Client: The target is a bacterial PadR-family transcription regulator, or possibly one domain of it. The site takes in a helix, neighbouring strands and the loop between those strands.

Target sequence: MRISPQTIAVLNALQKSSKGWTHGYELSKVTGLKSGTLYPILVRLHDEGWLEAKWEPSREQGRPPRHLYRITAAGSSESKEILQLGEAKRRTQRLAYER

Starting nanobody: QVQLQESGGGLVQAGGSLRLSCTVSGRTFSINGLGWFRQAAGKGREFVAAMRWGGDETYHTDSVKGRFTISKDSAKNTMYLQMNSLKPEDTAVYYCAHDPGPGGEGPYGGFDNWGQGTQVTVSS

Here is the predicted structure of the unmutated complex.
Amino acid sequence: MRISPQTIAVLNALQKSSKGWTHGYELSKVTGLKSGTLYPILVRLHDEGWLEAKWEPSREQGRPPRHLYRITAAGSSESKEILQLGEAKRRTQRLAYER
Amino acid sequence: QVQLQESGGGLVQAGGSLRLSCTVSGRTFSINGLGWFRQAAGKGREFVAAMRWGGDETYHTDSVKGRFTISKDSAKNTMYLQMNSLKPEDTAVYYCAHDPGPGGEGPYGGFDNWGQGTQVTVSS
């Protein structure tokens, strides 16, 4: 899977969820990504087995359930390596630029 | 773009059964939601049931739980709503709908694409 800065932001947000499950609208808020960018990222993460999804029942009659997302164990392991590598690359590039 | 076409509506006696079909055209993904909404005359469109296209996850609203069952046949790209023990209050236009995944805040959540609807009329 190609790892864009936007994908890194989504992975970071999923890793930081204290309850393990995150609503899609919360991911949009935390990452600043709009649906046109966020949706394809969630699809790719789900297809890779790095993300799982489930439905949360609505408390309001007549409304659909909400989507909840959680990073999988495989996704957590892979994303930690990617996030550490991305941090190192950005730090190196910043230092090179300032020189 | 996903295209949706409902069929299977009609007139049925109270206590009877009916199965609705929704044929899905276009590219779908495992994370997508597909679902059924209904709109009775003079009322807003309300959620009935949904399923995740890639897997076995389903959800039914409380008023139809135990009576209606959503299902799919992936080989035919078709979603079904099996409606048993029908009541006059189930009379409505039933719409098939598609949710691309992330969800939303509105009265229809992330469902943003609709079929044309099929009429179900339950007589007493």

Consultant: Every structure and outcome here is a computational prediction, and none comes from an assay. Numbering runs sequentially along each chain, with no antibody scheme. All mutations are in the nanobody, and each step builds on the current lead, the best design so far.

Client: Should I to P at position 31, with P to G at position 102, go into affinity maturation?

Consultant: I31 in CDR1 rests on target L42, V43, H46 and Y69, and P102 in CDR3 on Y39 and L42. No, the pair is predicted to undermine binding. P31 keeps only V43 and Y69, G102 offers just a backbone hydrogen bond to Y39, and the binder's R52 and D99 lose their bonds to target H67. Thinner coverage of the helix may be the cost, though neither mutation is isolated.

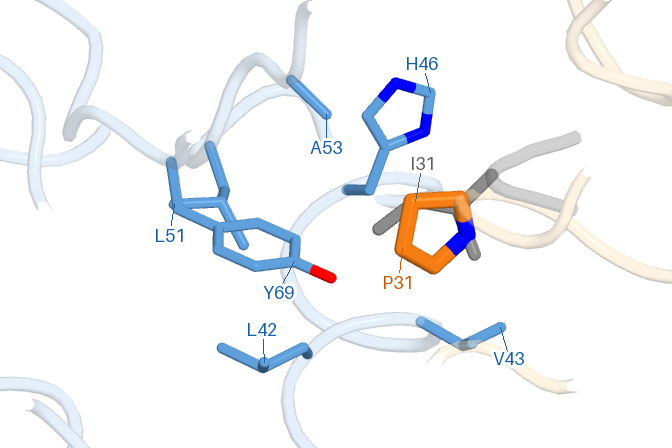
I to P at position 31 near target L42, V43, H46 and Y69, with the old side chain gray, the new one orange and the target blue. Only one of the repeated predictions is pictured each time, with dashes for its possible hydrogen bonds; the discussion ignores those that don't recur across predictions.

Client: How does F to R at position 29, with P to I at position 102, rank against the current lead?

Consultant: F29 lies against target V43, and P102 against Y39 and L42. The variant ranks higher in predicted binding and becomes the lead. R29 keeps V43 and adds a salt bridge to D47, I102 packs against L38 and Y39, and binder N32 gains a hydrogen bond to Y39. Either the charge pairing or the larger hydrophobic side chain could be helping.

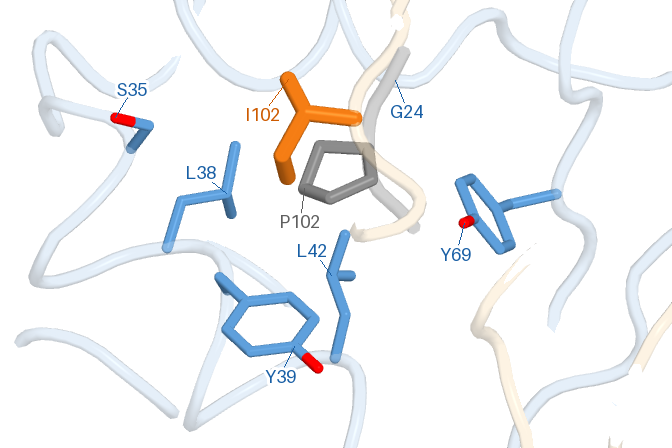
P to I at position 102, with target L38, Y39 and L42.

Client: Suppose someone swaps E to I at position 57. Is that an upgrade?

Consultant: E57 in CDR2 touches target K54 and W55 and hydrogen-bonds to the W55 backbone. No, the prediction is a large downgrade. I57 makes no lasting contact. Its side chain cannot hydrogen-bond, so it probably gives up an attachment to the strand that matters in this pose.

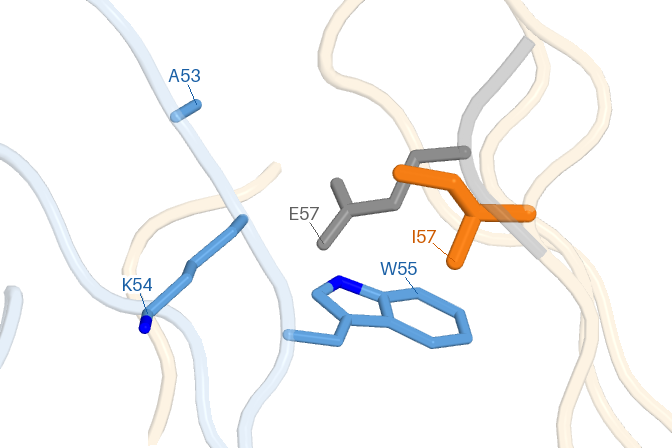
E to I at position 57, beside target A53, K54 and W55.

Client: Are R to Y at position 29 and I to L at position 31 worth taking forward together?

Consultant: R29 meets target V43 and D47, while I31 covers Y39, L42, V43 and H46. They are optional: predicted binding is about the same, and the lead stays. Y29 retains V43 without the salt bridge, and L31 trades Y39 for Y69. The bridge therefore looks dispensable, unless the leucine compensates.

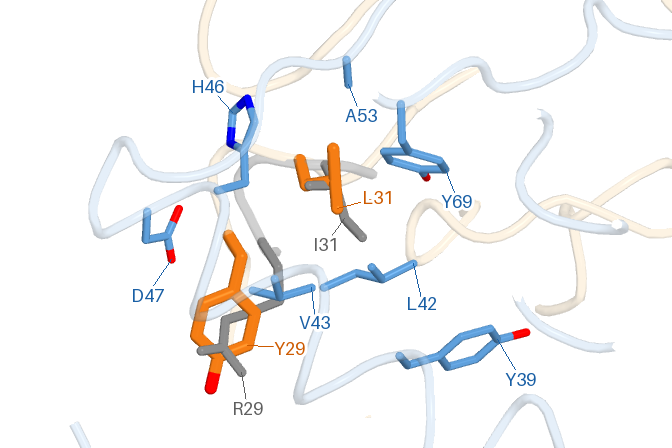
I to L at position 31 and R to Y at position 29, with target V43, H46, D47 and Y69.

Client: Where does G to S at position 104 rank?

Consultant: G104 has no stable contact with the target. The variant is level with the current lead in predicted binding and is not kept. Serine finds no partner either, which suggests room for a small side chain but nothing to gain from it.

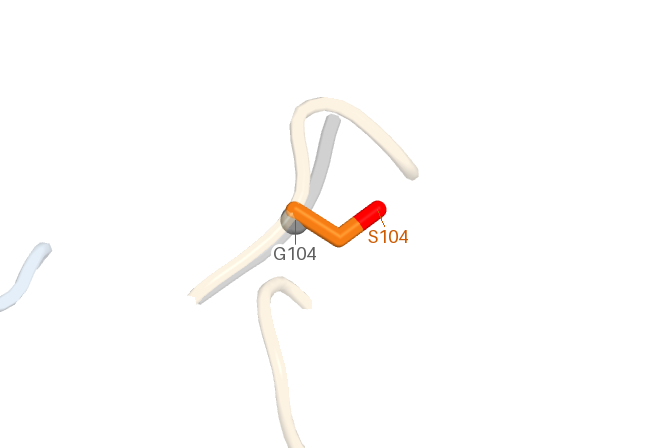
G to S at position 104, with no target residue near enough to draw.

Client: Would G to R at position 103 be an upgrade?

Consultant: G103 only grazes target H67. No, the prediction is more of a wash, so the lead stands. R103 merely brushes S35 and H67. Arginine probably adds little without a salt bridge or a surface to lie along.

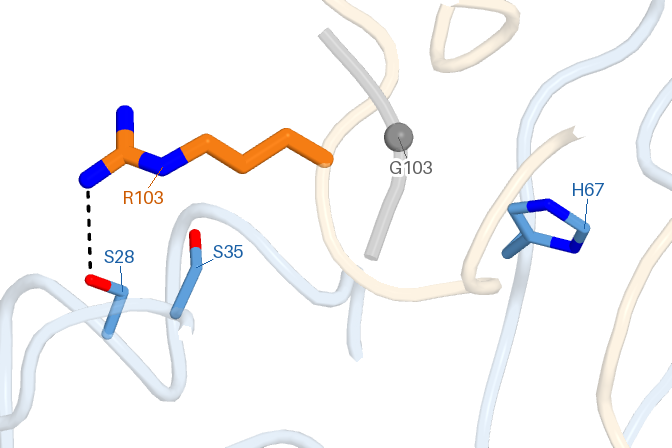
G to R at position 103, near target S28, S35 and H67.

Client: Should Y to I at position 59 go into the maturation round?

Consultant: Y59 in CDR2 sits against target W55, P57 and P65. Yes, it is predicted to boost binding, and this becomes the current lead. I59 touches the same residues, and framework E46 now meets target G62. With the partners unchanged, my inference is that a compact, branched side chain fits this tryptophan and proline surface more snugly.

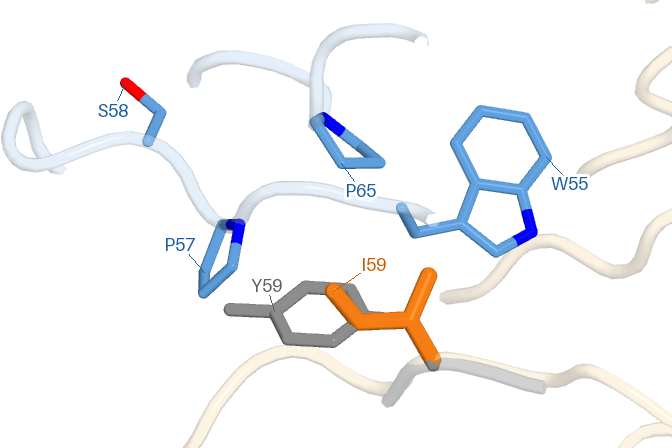
Y to I at position 59, among target W55, P57 and P65.

Client: How does Y to F at position 108 compare with that design?

Consultant: Y108 makes only glancing contact with target P64. The variant falls below the lead in predicted binding. F108 is just as peripheral, while binder R29 loses target Y39 and binder R52 loses A53. The local contacts do not explain the drop; perhaps the hydroxyl helps shape CDR3.

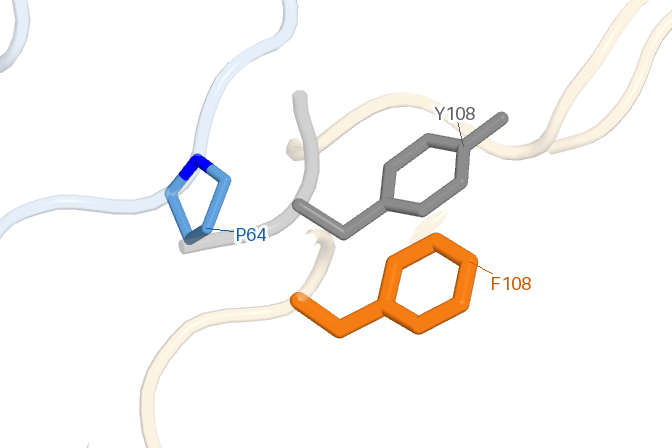
Y to F at position 108, next to target P64.

Client: Suppose we combine R to P at position 29 with E to R at position 57. Is binding improved?

Consultant: R29 touches target Y39 and V43 and pairs with D47, while E57 holds K54 and W55. No, a large downgrade is predicted. P29 keeps only V43, and R57 scarcely reaches W55. Binder R52 also exchanges its bond to H67 for one to the A53 backbone, and I59 loses P57. Loosening the helix and strand contacts together may be too much, but I cannot divide the blame.

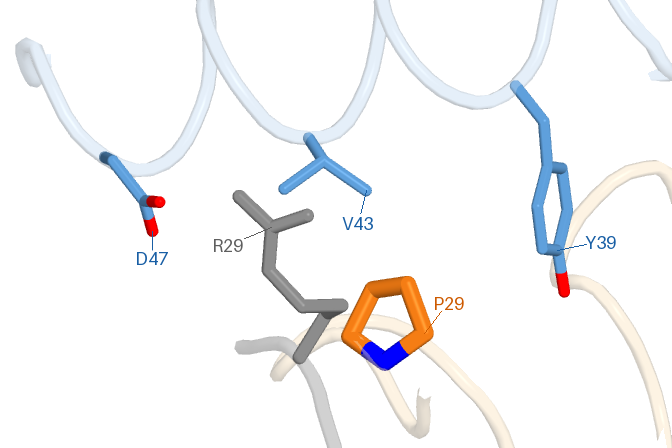
R to P at position 29, with target Y39, V43 and D47.

Client: Do I to T at position 102 and F to L at position 111 belong in the next round?

Consultant: I102 packs against target L38 and Y39 and makes a backbone hydrogen bond with Y25, while F111 rests on P64. No, they are predicted to undermine binding severely. The variant has no reliable docked arrangement, so there are no new contacts to interpret. Shrinking both hydrophobic side chains may leave CDR3 poorly anchored.

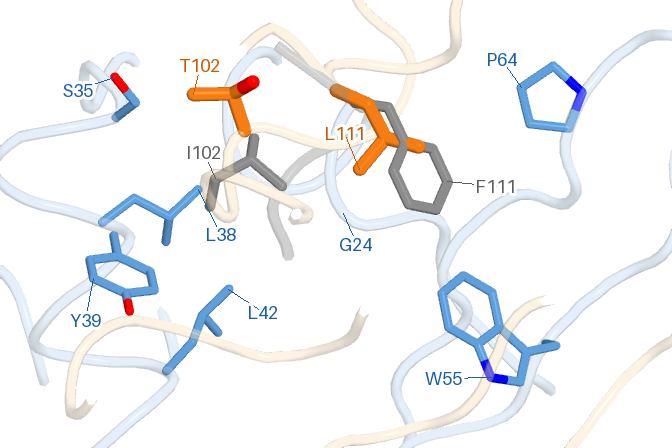
I to T at position 102 and F to L at position 111, with the variant laid onto the earlier pose near target L38, Y39 and P64.

Client: How should I rank I to L at position 31 with I to H at position 102?

Consultant: I31 covers target Y39, L42, V43 and H46, and I102 meets Y25, L38 and Y39. Predicted binding is level with the current lead, which stays. L31 again trades Y39 for Y69, H102 keeps only Y39, and binder F111 gains W55. Gains and losses may cancel, and isoleucine does not appear essential at either position.

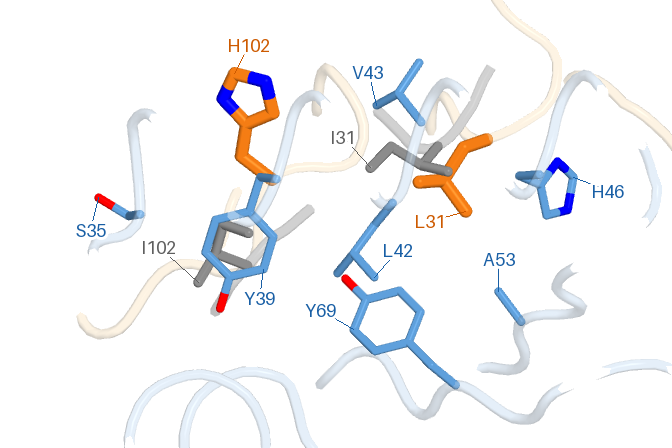
I to L at position 31 and I to H at position 102, with target Y39, L42, V43 and H46.

Client: Would swapping G to E at position 33 and I to F at position 59 be an upgrade?

Consultant: G33 lies at the fringe of target W55 and H67, and I59 packs against W55, P57 and P65. No, this is a large predicted downgrade. E33 presses on W55 and H67 and hydrogen-bonds to H67, and F59 keeps the same partners, but binder R29 loses Y39, V43 and D47. New contacts need not mean a better fit: the added bulk, or a partly buried charge, may disturb how the nanobody sits.

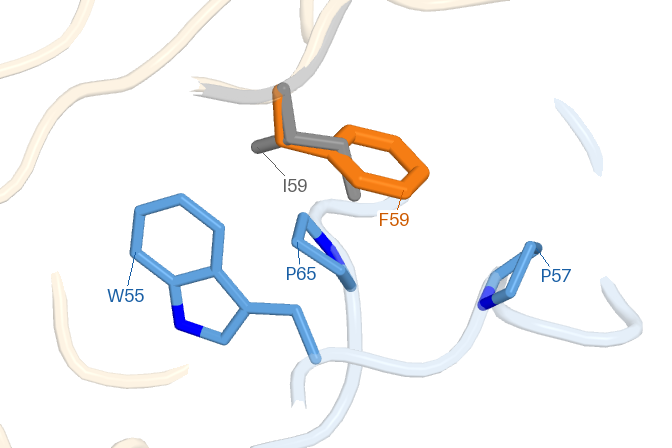
I to F at position 59 by target W55, P57 and P65, with the old binder laid onto the new pose.

Client: Should G to Q at position 101 go forward?

Consultant: G101 hydrogen-bonds through its backbone to target Y69. The mutation is optional, as predicted binding is essentially unaffected, and it is not kept. Q101 lies on Y39 and V43 instead. Binder T61 and S63 gain hydrogen bonds to target Q61, while binder S30 loses its bonds to H46 and D47. It looks like an even exchange.

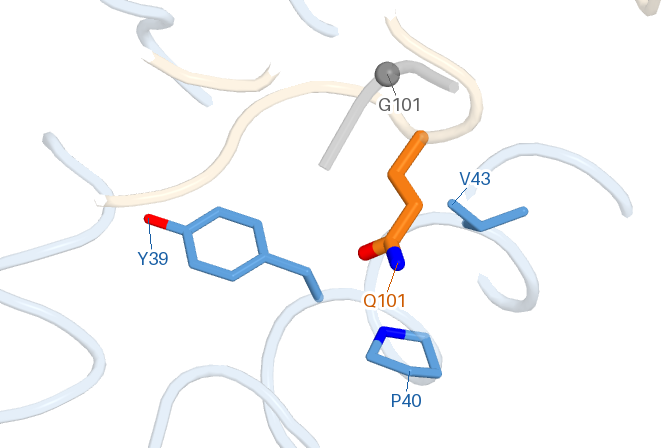
G to Q at position 101 near target Y39, P40 and V43, with the old binder laid onto the new pose.

Client: Where does R to S at position 52 stand against the current lead?

Consultant: R52 in CDR2 lies across target A53 and W55 and hydrogen-bonds to H67. The variant ranks far below the lead in predicted binding. S52 hardly reaches W55 and loses the rest. Serine is probably too short to cover this face of the strands.

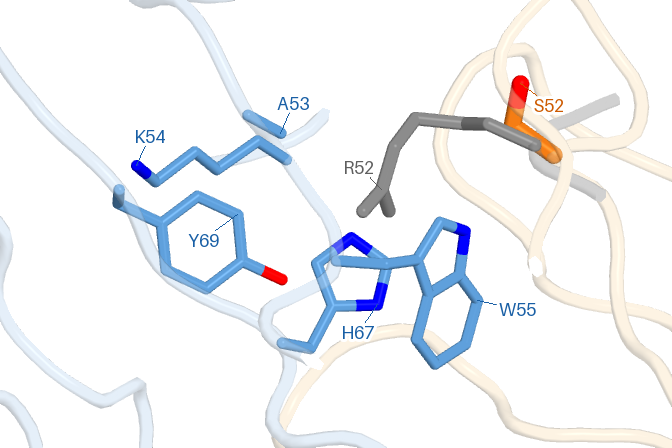
R to S at position 52, with target A53, W55 and H67.

Client: Suppose we use R to L at position 52, with G to R at position 109. Is that an upgrade?

Consultant: R52 has those same contacts, and G109 just skims target P64. No, the prediction is a wash, and the lead is unchanged. L52 packs against A53, W55 and H67, though binder D99 loses H67. R109 hydrogen-bonds to S58 and the P64 backbone and packs along the target loop, but puts its charge near the positive R63 and R66. Bulk may matter more than charge at position 52, although R109 could be masking a loss.

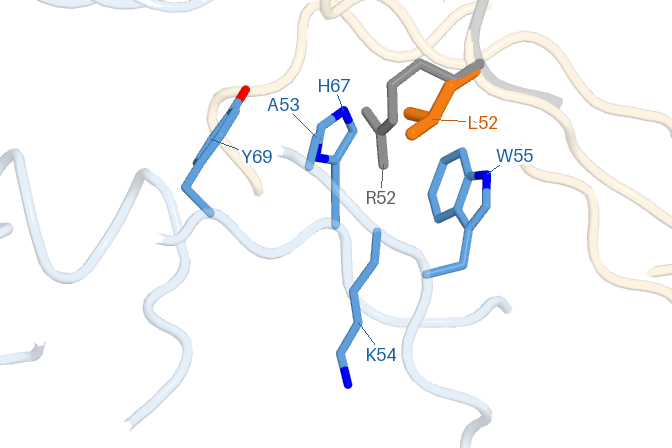
R to L at position 52, with target A53, W55 and H67.

Client: Should G to L at position 101 enter the maturation round?

Consultant: The lead still has G101, with its backbone bond to target Y69. Yes, leucine is predicted to boost binding, and the variant becomes the current lead. The pose shifts: L101 packs against A53, K54 and W55, with backbone hydrogen bonds to H67 and Y69. Binder R52 bonds to the A53 backbone and T61 engages target Q61, while R29 leaves the helix. A nonpolar side chain seems able to settle onto the strands, which glutamine does not do.

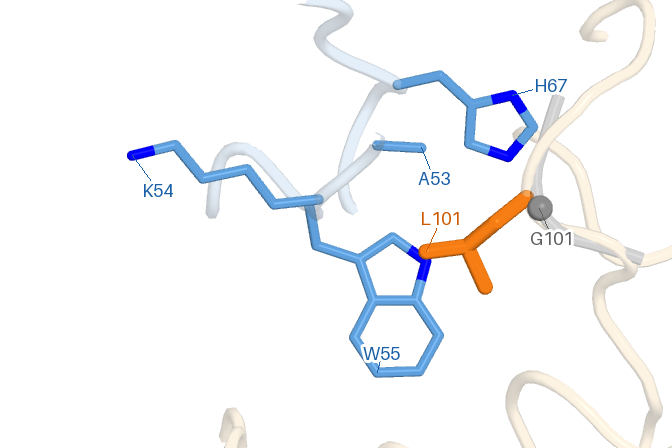
G to L at position 101 by target A53, K54, W55 and H67, with the old binder laid onto the new pose.

Client: How does D to G at position 99, with F to M at position 111, rank?

Consultant: D99 now packs against and hydrogen-bonds to target W55 and H67, and F111 rests on W55 and P65. Predicted binding falls far below the lead. Neither replacement holds a contact, the pose moves, and binder R52 and T61 lose W55 and Q61 respectively. The pair probably dismantles the cluster around W55, though their separate shares are unknown.

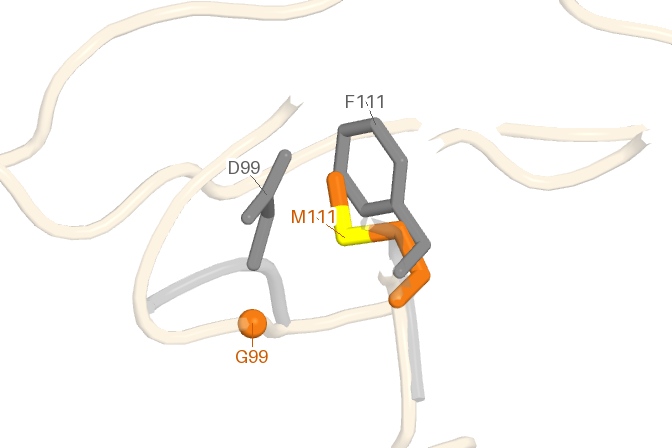
D to G at position 99 and F to M at position 111, with the old binder laid onto the new pose and no target residue close enough to draw.

Client: Would E to R at position 57, on its own, be an upgrade?

Consultant: In this lead, E57 touches target W55 and hydrogen-bonds to its backbone. No, it is predicted to be a wash, so E57 stays. R57 has no persistent contact, yet there is little cost, unlike the earlier variants here. Perhaps L101 now secures that strand, making position 57 less important.

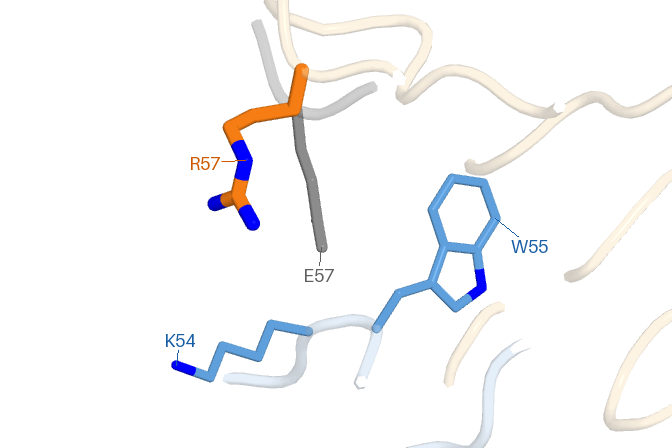
E to R at position 57, near target K54 and W55.

Client: Which design comes out best overall?

Consultant: It carries F to R at position 29, Y to I at position 59, G to L at position 101 and P to I at position 102. Its predicted binding is far better than the start's, with a confidently modelled interface.

Final nanobody: QVQLQESGGGLVQAGGSLRLSCTVSGRTRSINGLGWFRQAAGKGREFVAAMRWGGDETIHTDSVKGRFTISKDSAKNTMYLQMNSLKPEDTAVYYCAHDPLIGGEGPYGGFDNWGQGTQVTVSS

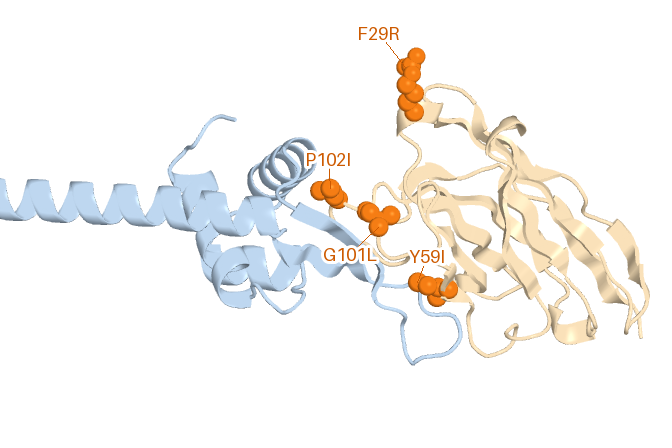
The whole final complex, with the target pale blue, the binder pale orange and the side chains that differ from the start as orange spheres.

Client: So what does this target want from a binder?

Consultant: The predictions favor surrounding target W55 with compact hydrophobic side chains at binder positions 59 and 101 and a substantial one at 52. They also favor keeping the aromatic F111 there, along with D99, which hydrogen-bonds to W55 and H67, though neither is changed alone. The CDR3 backbone bonds to H67 and Y69, and the hydrophobic I102 covers L42, V43, H46 and Y69, as I31 does at the start. Framework F37, F47 and residues 61 to 63 hold the target's loop.

The predictions argue against a tiny side chain at 52, removing the hydroxyl at 108, adding bulk at 33 and 59 together, or trimming 111 along with 99 or 102. Positions 103 and 104 offer no gain with the residues tried. Contacts such as those of R29 and E57 seem to depend on the pose, so their value needs reassessing whenever it shifts.